# Designing a minibinder for UPF0122 protein BN491_01321

The target is UPF0122 protein BN491_01321, from Eubacteriales.

Target sequence: MQNKLELSLLIDYYGAFLTDNQCEMLKLNCEEDFSLAEIAEQKGISRQGVRDALQRGEKILLEMEEKLGLAARDRRLKVLIAELSAEVRRCTFNEAARERINTLLSQLTEITEGKDGI

Starting binder: PPPPSMREVLEEFRIALAEIDEIIEENEGELSEEELRRARAALAYASDALEEAYEAEVARRRRLLRGLRR

A model of the two together, with the target as the first chain:
Amino acid sequence: MQNKLELSLLIDYYGAFLTDNQCEMLKLNCEEDFSLAEIAEQKGISRQGVRDALQRGEKILLEMEEKLGLAARDRRLKVLIAELSAEVRRCTFNEAARERINTLLSQLTEITEGKDGI
Amino acid sequence: PPPPSMREVLEEFRIALAEIDEIIEENEGELSEEELRRARAALAYASDALEEAYEAEVARRRRLLRGLRR
Repeated sequence: MQNKLELSLLIDYYGAFLTDNQCEMLKLNCEEDFSLAEIAEQKGISRQGVRDALQRGEKILLEMEEKLGLAARDRRLKVLIAELSAEVRRCTFNEAARERINTLLSQLTEITEGKDGI
Repeated sequence: PPPPSMREVLEEFRIALAEIDEIIEENEGELSEEELRRARAALAYASDALEEAYEAEVARRRRLLRGLRR
């Protein structure tokens, strides 16, 4: 099983490929930290049924990431931004130039987080 | 607005790197030769890494399109 943090991140990219049931159960397990027993009680199904739905949902997320690579792309871009930021910080740019560069790097960071709206 | 595509994200990075290059050029008189070399090397490294990410994404999209045609 992938760790819960990784699966929670993949839901952000590929949740639309999950059934509502799979998505809800994965969010309960990975984001809310509900046990299989707690999910089963809430949904009125067996623990094995919860396990099967989680495993099917996990498989879809991993297959989509294998095919599309959006999370890996964003991780690579974030590392790139951090490395460039560290090198710029070592230079003695004047305050105005440093602020312009930091603003650009912040904008790139926001884009790699994939957020729409606010 | 709709979420940006992979191509749009990579293009925004290219534009931002070009703007940082302009800022370095505008301020080169205030940096030592060693600082300029270091800043330009960091930017070149970032540009090369971005091109590698773009090429990897294009290859991945081609595999996806082939899979969808089956």

All structures and outcomes here are computed predictions, with no experimental confirmation.

## Ala53 to Leu

Problem: Is this second-helix candidate predicted to bind better than, worse than, or the same as the starting binder?

Solution: Better, so it becomes the running best. Alanine only grazes target Arg76, whereas leucine packs against target Leu77. The longer nonpolar side chain probably covers hydrophobic surface beyond alanine's reach.

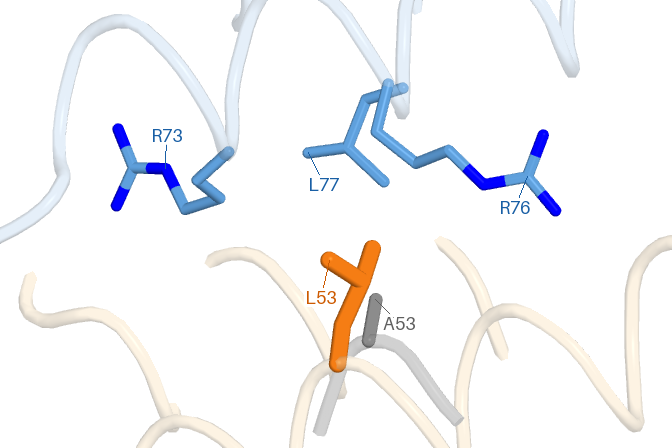
Ala53 to Leu near target Arg73, Arg76 and Leu77, with the old side chain gray, the new orange and target residues blue. The close-ups each come from a single predicted structure, whose polar contacts are dashed; the text counts only contacts that most of the models share.

## Leu31 to Tyr, Glu35 to Tyr

Problem: Is this candidate worth synthesizing for tighter binding?

Solution: No, it is predicted to bind far worse, with no reliable placement. In the running best, Leu31 in the connecting loop rests on target Thr92 and Phe93, while second-helix Glu35 hydrogen-bonds to target Thr92. Bulky rings may disrupt this fit, though either substitution could be responsible.

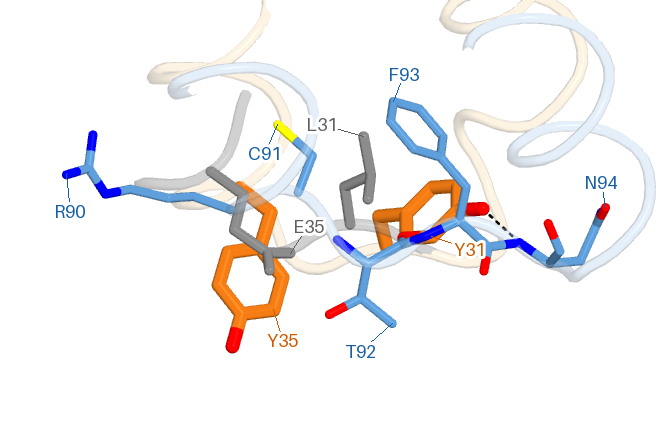
Leu31 and Glu35 to Tyr beside target Cys91, Thr92 and Phe93.

## Ala16 to Asp, Glu30 to Trp, Leu50 to Glu

Problem: Would these substitutions, spread over both helices, be expected to mature affinity?

Solution: No, predicted affinity erodes sharply and the binder shifts. Trp30 engages target Phe93 and Asn94 more closely than glutamate does, but Glu50 loses leucine's faint contact with target Leu77. Asp16 inherits alanine's place against target Leu108, and burying a charge there is a plausible, though unisolated, cost.

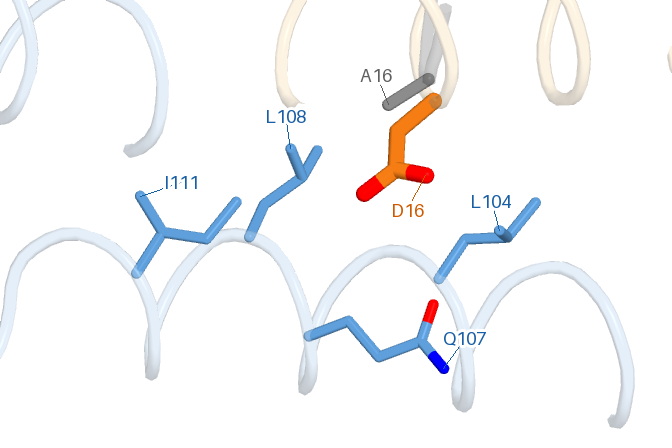
Ala16 to Asp near target Leu104, Leu108 and Ile111.

## Val9 to Phe, Ile24 to Glu, Glu35 to Thr

Problem: Is this candidate modelled to bind less or more avidly than the running best?

Solution: Far less avidly, and its position is uncertain. Beforehand, first-helix Val9 and Ile24 touch target Ile111 and Phe93, respectively, and Glu35 bonds to target Thr92. Added bulk, a new charge or threonine's shorter reach could each do harm.

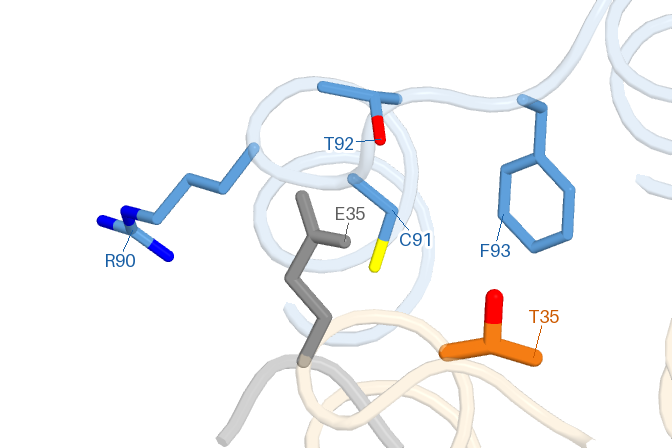
Glu35 to Thr, overlaid on the earlier pose near target Cys91 and Thr92.

## Ala46 to Tyr

Problem: Is this second-helix candidate predicted to bind better than, worse than, or the same as the running best?

Solution: Far worse, with no dependable binding arrangement. Alanine lightly brushes target Leu80, but a light contact need not mean spare room. Tyrosine may be too large where these helices meet.

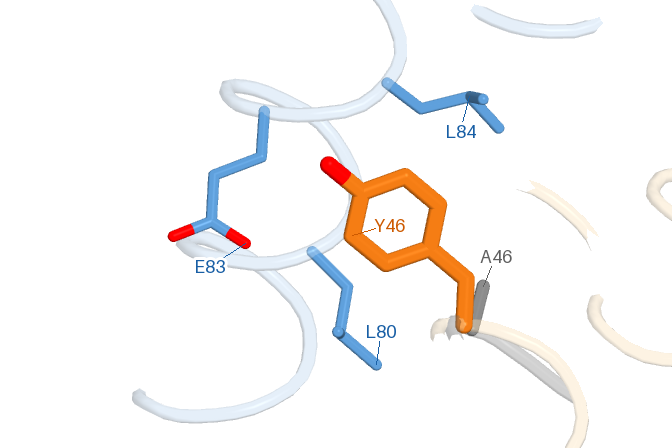
Ala46 to Tyr near target Leu80, Glu83 and Leu84.

## Leu17 to Phe, Glu57 to Gln

Problem: For tighter binding, does this candidate merit synthesis?

Solution: Yes, it is predicted to bind better and becomes the running best. First-helix Leu17 hardly reaches target Leu84, while phenylalanine contacts both Leu84 and Leu108. Second-helix Gln57 hydrogen-bonds to target Arg73, where glutamate has no lasting partner. Nearby, binder Met6 and Val9 settle around target Leu70 and Arg73. Fuller packing and the new bond may both contribute.

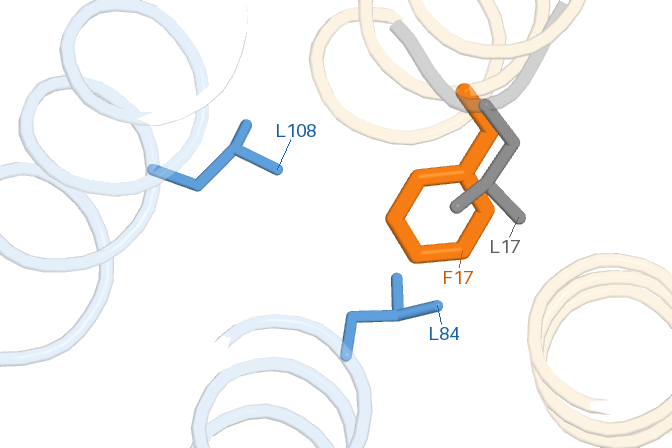
Leu17 to Phe beside target Leu84 and Leu108.

## Ile20 to Phe, Ile23 to Leu

Problem: Would these first-helix substitutions count as affinity-maturing?

Solution: No, computed affinity falls. Phe20 retains isoleucine's contacts with target Ile101 and Leu105, adding Leu84 and Leu104. Leu23 adds target Phe93 to Ala97, Arg100 and Ile101. However, binder Met6 and Val9 lose their hold around target Leu70 and Arg73, so local gains may come at the expense of overall fit.

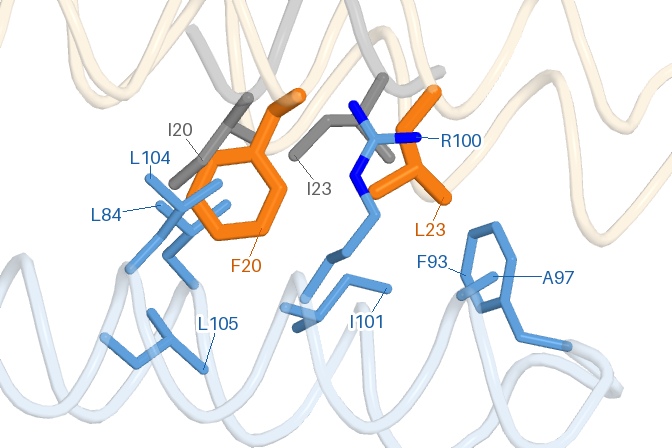
Ile20 to Phe and Ile23 to Leu near target Phe93, Ile101 and Leu105.

## Ala46 to Tyr, with Phe17 and Gln57 present

Problem: In this background, is tyrosine expected to make binding less or more avid?

Solution: Less avid. Tyrosine now finds a place against target Leu80 and hydrogen-bonds to target Glu83, but alanine's contact with target Leu84 disappears. Contacts around binder Met6 and Val9 also slip. Both attempts suggest that this position suits a small side chain.

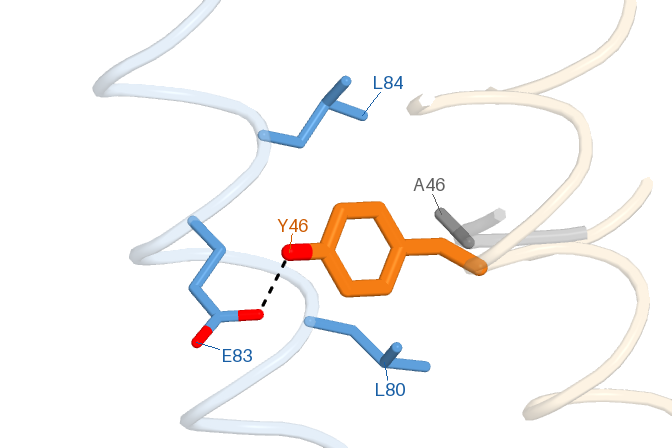
Ala46 to Tyr beside target Leu80, Glu83 and Leu84.

## Ile23 to Gln

Problem: Is this candidate's predicted binding better than, worse than, or the same as that of the running best?

Solution: Far worse, and the binder docks differently. Isoleucine nestles against target Ala97, Arg100 and Ile101, whereas glutamine hydrogen-bonds to target Asn94. A long polar side chain seems a poor match for the original, largely nonpolar patch.

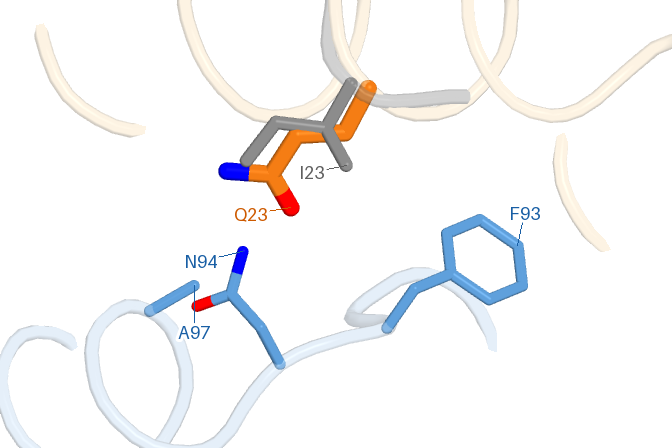
Ile23 to Gln near target Phe93, Asn94 and Ala97, with the old binder overlaid on the new pose.

## Leu31 to Glu, Leu43 to Arg

Problem: Is this candidate worth making if tighter binding is the goal?

Solution: No, predicted binding is much worse, and no convincing complex emerges. Leu31 normally covers target Thr92 and Phe93, and second-helix Leu43 meets target Leu84. Both substitutions replace hydrophobic contacts with charges that are probably costly to bury.

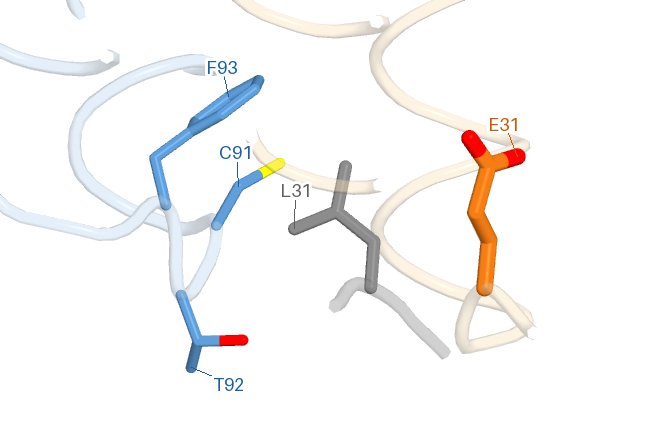
Leu31 to Glu, overlaid on the earlier pose near target Thr92 and Phe93.

## Leu50 to Gln

Problem: Would this substitution be expected to mature affinity?

Solution: No, predicted affinity stays about flat, and the running best stands. Leucine only skims target Leu77 and Leu80, and glutamine still skims Leu80. Binder Asn27 loses contact with target Phe93, apparently at little cost. Position 50 seems peripheral enough to tolerate a neutral polar group.

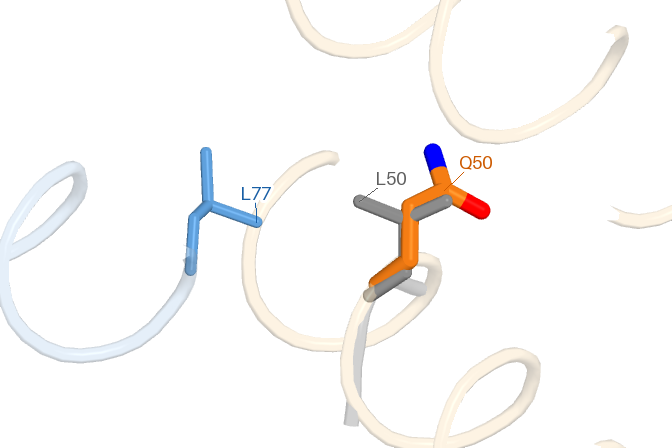
Leu50 to Gln near target Leu77.

## Ile23 to Thr, Leu50 to Thr, Arg69 to Ala

Problem: Is this candidate computed to bind less or more avidly than the running best?

Solution: More avidly, and all three substitutions carry forward. Compact and branched like isoleucine, Thr23 keeps contact with target Ile101 while hydrogen-bonding to target Arg100. Thr50 sits more firmly on target Leu77 than leucine does. Position 69, near the binder's end, has no stable contact either way.

Binder Met6 and Val9 also move from around target Arg73 to Asp116, and binder Pro4 forms a backbone hydrogen bond with target Gly117. No single substitution can take the credit.

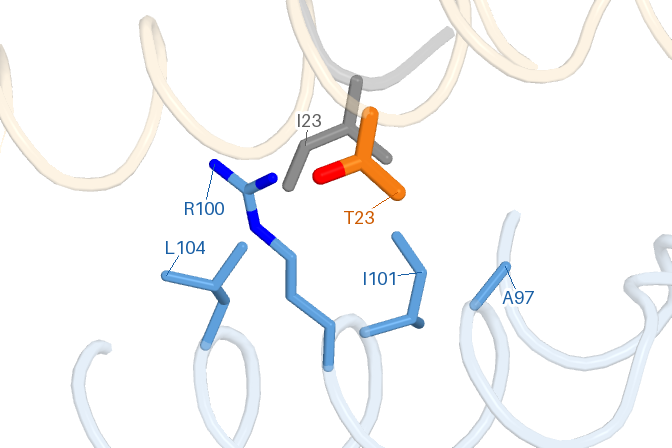
Ile23 to Thr near target Ala97, Arg100 and Ile101.

## Pro4 to Asn, Thr23 to Val, Arg60 to Trp

Problem: Does the prediction put this candidate above, below or level with the running best?

Solution: Below. Asn4, ahead of the first helix, preserves the backbone bond to target Gly117. Val23 adds packing on target Phe93 and Ala97 but lacks the hydroxyl that bonds to Arg100. Second-helix Trp60 only grazes target Lys67, giving up arginine's bonds to the backbone of target Glu66 and Lys67. Either lost polar interaction could explain the decline.

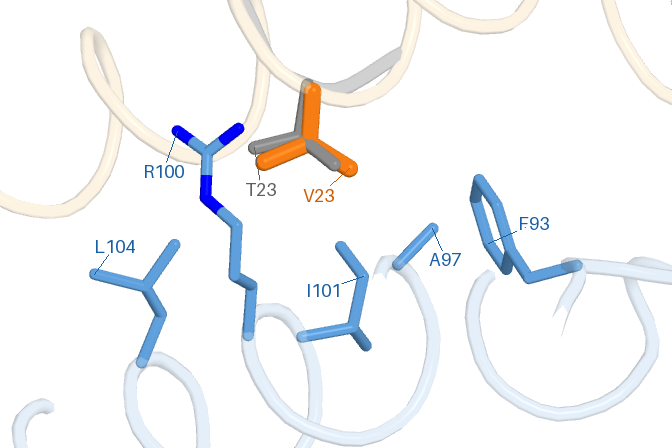
Thr23 to Val near target Phe93, Arg100 and Ile101.

## Phe13 to Asn, Glu35 to Lys, Ala39 to Gln

Problem: Would a search for tighter binding justify synthesizing this candidate?

Solution: No, it is predicted to bind far worse, in a different orientation. First-helix Phe13 spans target Leu77, Ile81, Leu108, Ile111 and Thr112, while asparagine touches only Leu105. Lys35 drops the bonds to target Thr92, and neighboring Gln39 loses alanine's slight touch on target Cys91. Removing the aromatic anchor is one likely cause.

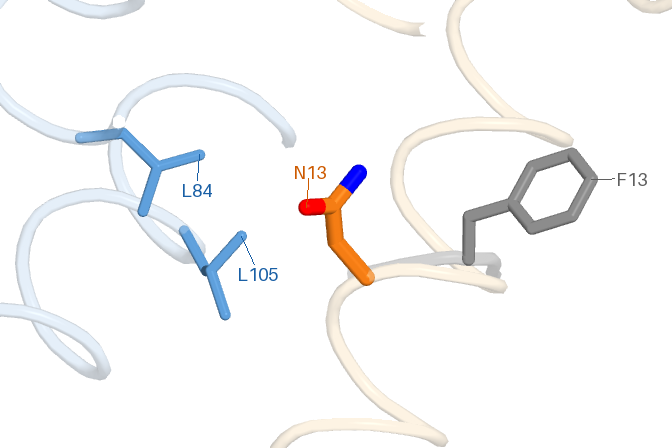
Phe13 to Asn near target Leu84 and Leu105, with the old binder overlaid on the new pose.

## Val9 to His, Ile24 to Trp, Ala49 to Met

Problem: Are these substitutions predicted to mature affinity?

Solution: No, modelled affinity declines and the binder repositions. Where isoleucine just brushes target Phe93, Trp24 bonds to its backbone and packs against it and target Arg98. But His9 loses valine's contact with target Asp116, and second-helix Met49 loses alanine's with target Leu80. The larger side chains may not fit the original arrangement together.

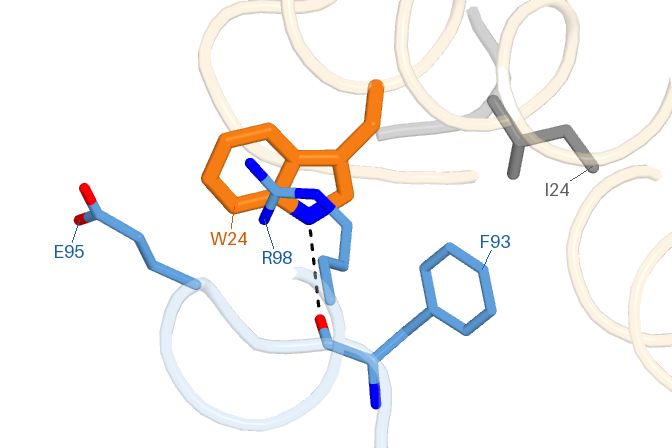
Ile24 to Trp near target Phe93 and Arg98, with the old binder overlaid on the new pose.

## Phe17 to Gln

Problem: Should this candidate be expected to bind less or more avidly than the running best?

Solution: Much less avidly. Phenylalanine lies against target Ile81, Leu84 and Leu108, while glutamine finds no steady partner. The binder shifts, losing its contacts with target Asp116 and Gly117. This lone substitution suggests that hydrophobic packing at position 17 steadies the wider interface.

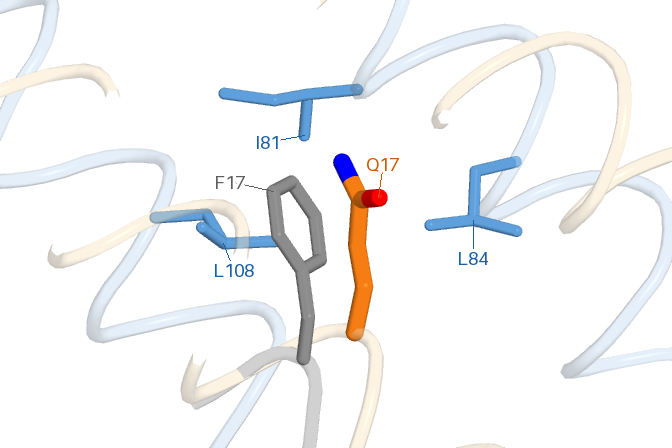
Phe17 to Gln near target Ile81, Leu84 and Leu108.

## Phe13 to Met, Glu19 to Gly, Ile24 to Gly

Problem: Is this first-helix candidate predicted to bind better than, worse than, or the same as the running best?

Solution: Far worse, with no trustworthy placement. Methionine replaces the ring spanning target Leu77 and Leu108, while the glycines remove side chains touching target Leu104 and Phe93. Glycine also tends to destabilize helices, so both packing and folding may suffer.

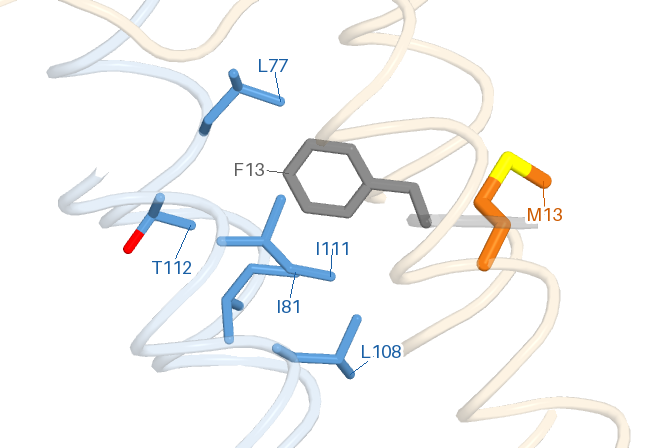
Phe13 to Met, overlaid on the earlier pose near target Leu77, Ile81 and Leu108.

## What this target wants from a binder

The overall best design carries Phe17, Thr23, Thr50, Leu53, Gln57 and Ala69. It is predicted to bind far better than the start, with a confidently modelled interface.

Final binder: PPPPSMREVLEEFRIAFAEIDETIEENEGELSEEELRRARAALAYASDATEELYEAQVARRRRLLRGLAR

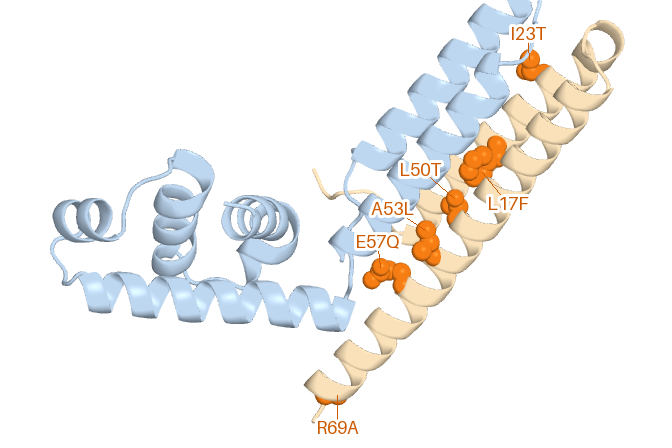
The final complex, with the target pale blue, the binder pale orange and substituted side chains as orange spheres.

The predictions favor a hydrophobic center, with binder Phe13, Phe17, Leu43 and Leu53 covering target Leu77, Ile81, Leu84 and Leu108, and binder Leu31 on target Phe93. They favor small residues at binder positions 46 and, less certainly, 16 and 49.

Around that center, they favor hydrogen bonds from binder Thr23 to target Arg100, from binder Glu35 to target Thr92, and from binder Gln57 and Arg60 to the target backbone between Glu66 and Leu68. Support for these comes from combined substitutions.

They disfavor glutamine at binder positions 17 and 23, tyrosine at 46, and combinations that put charges on hydrophobic contacts or glycines in the first helix. Extra local contacts appear useful only when the rest of the interface still fits.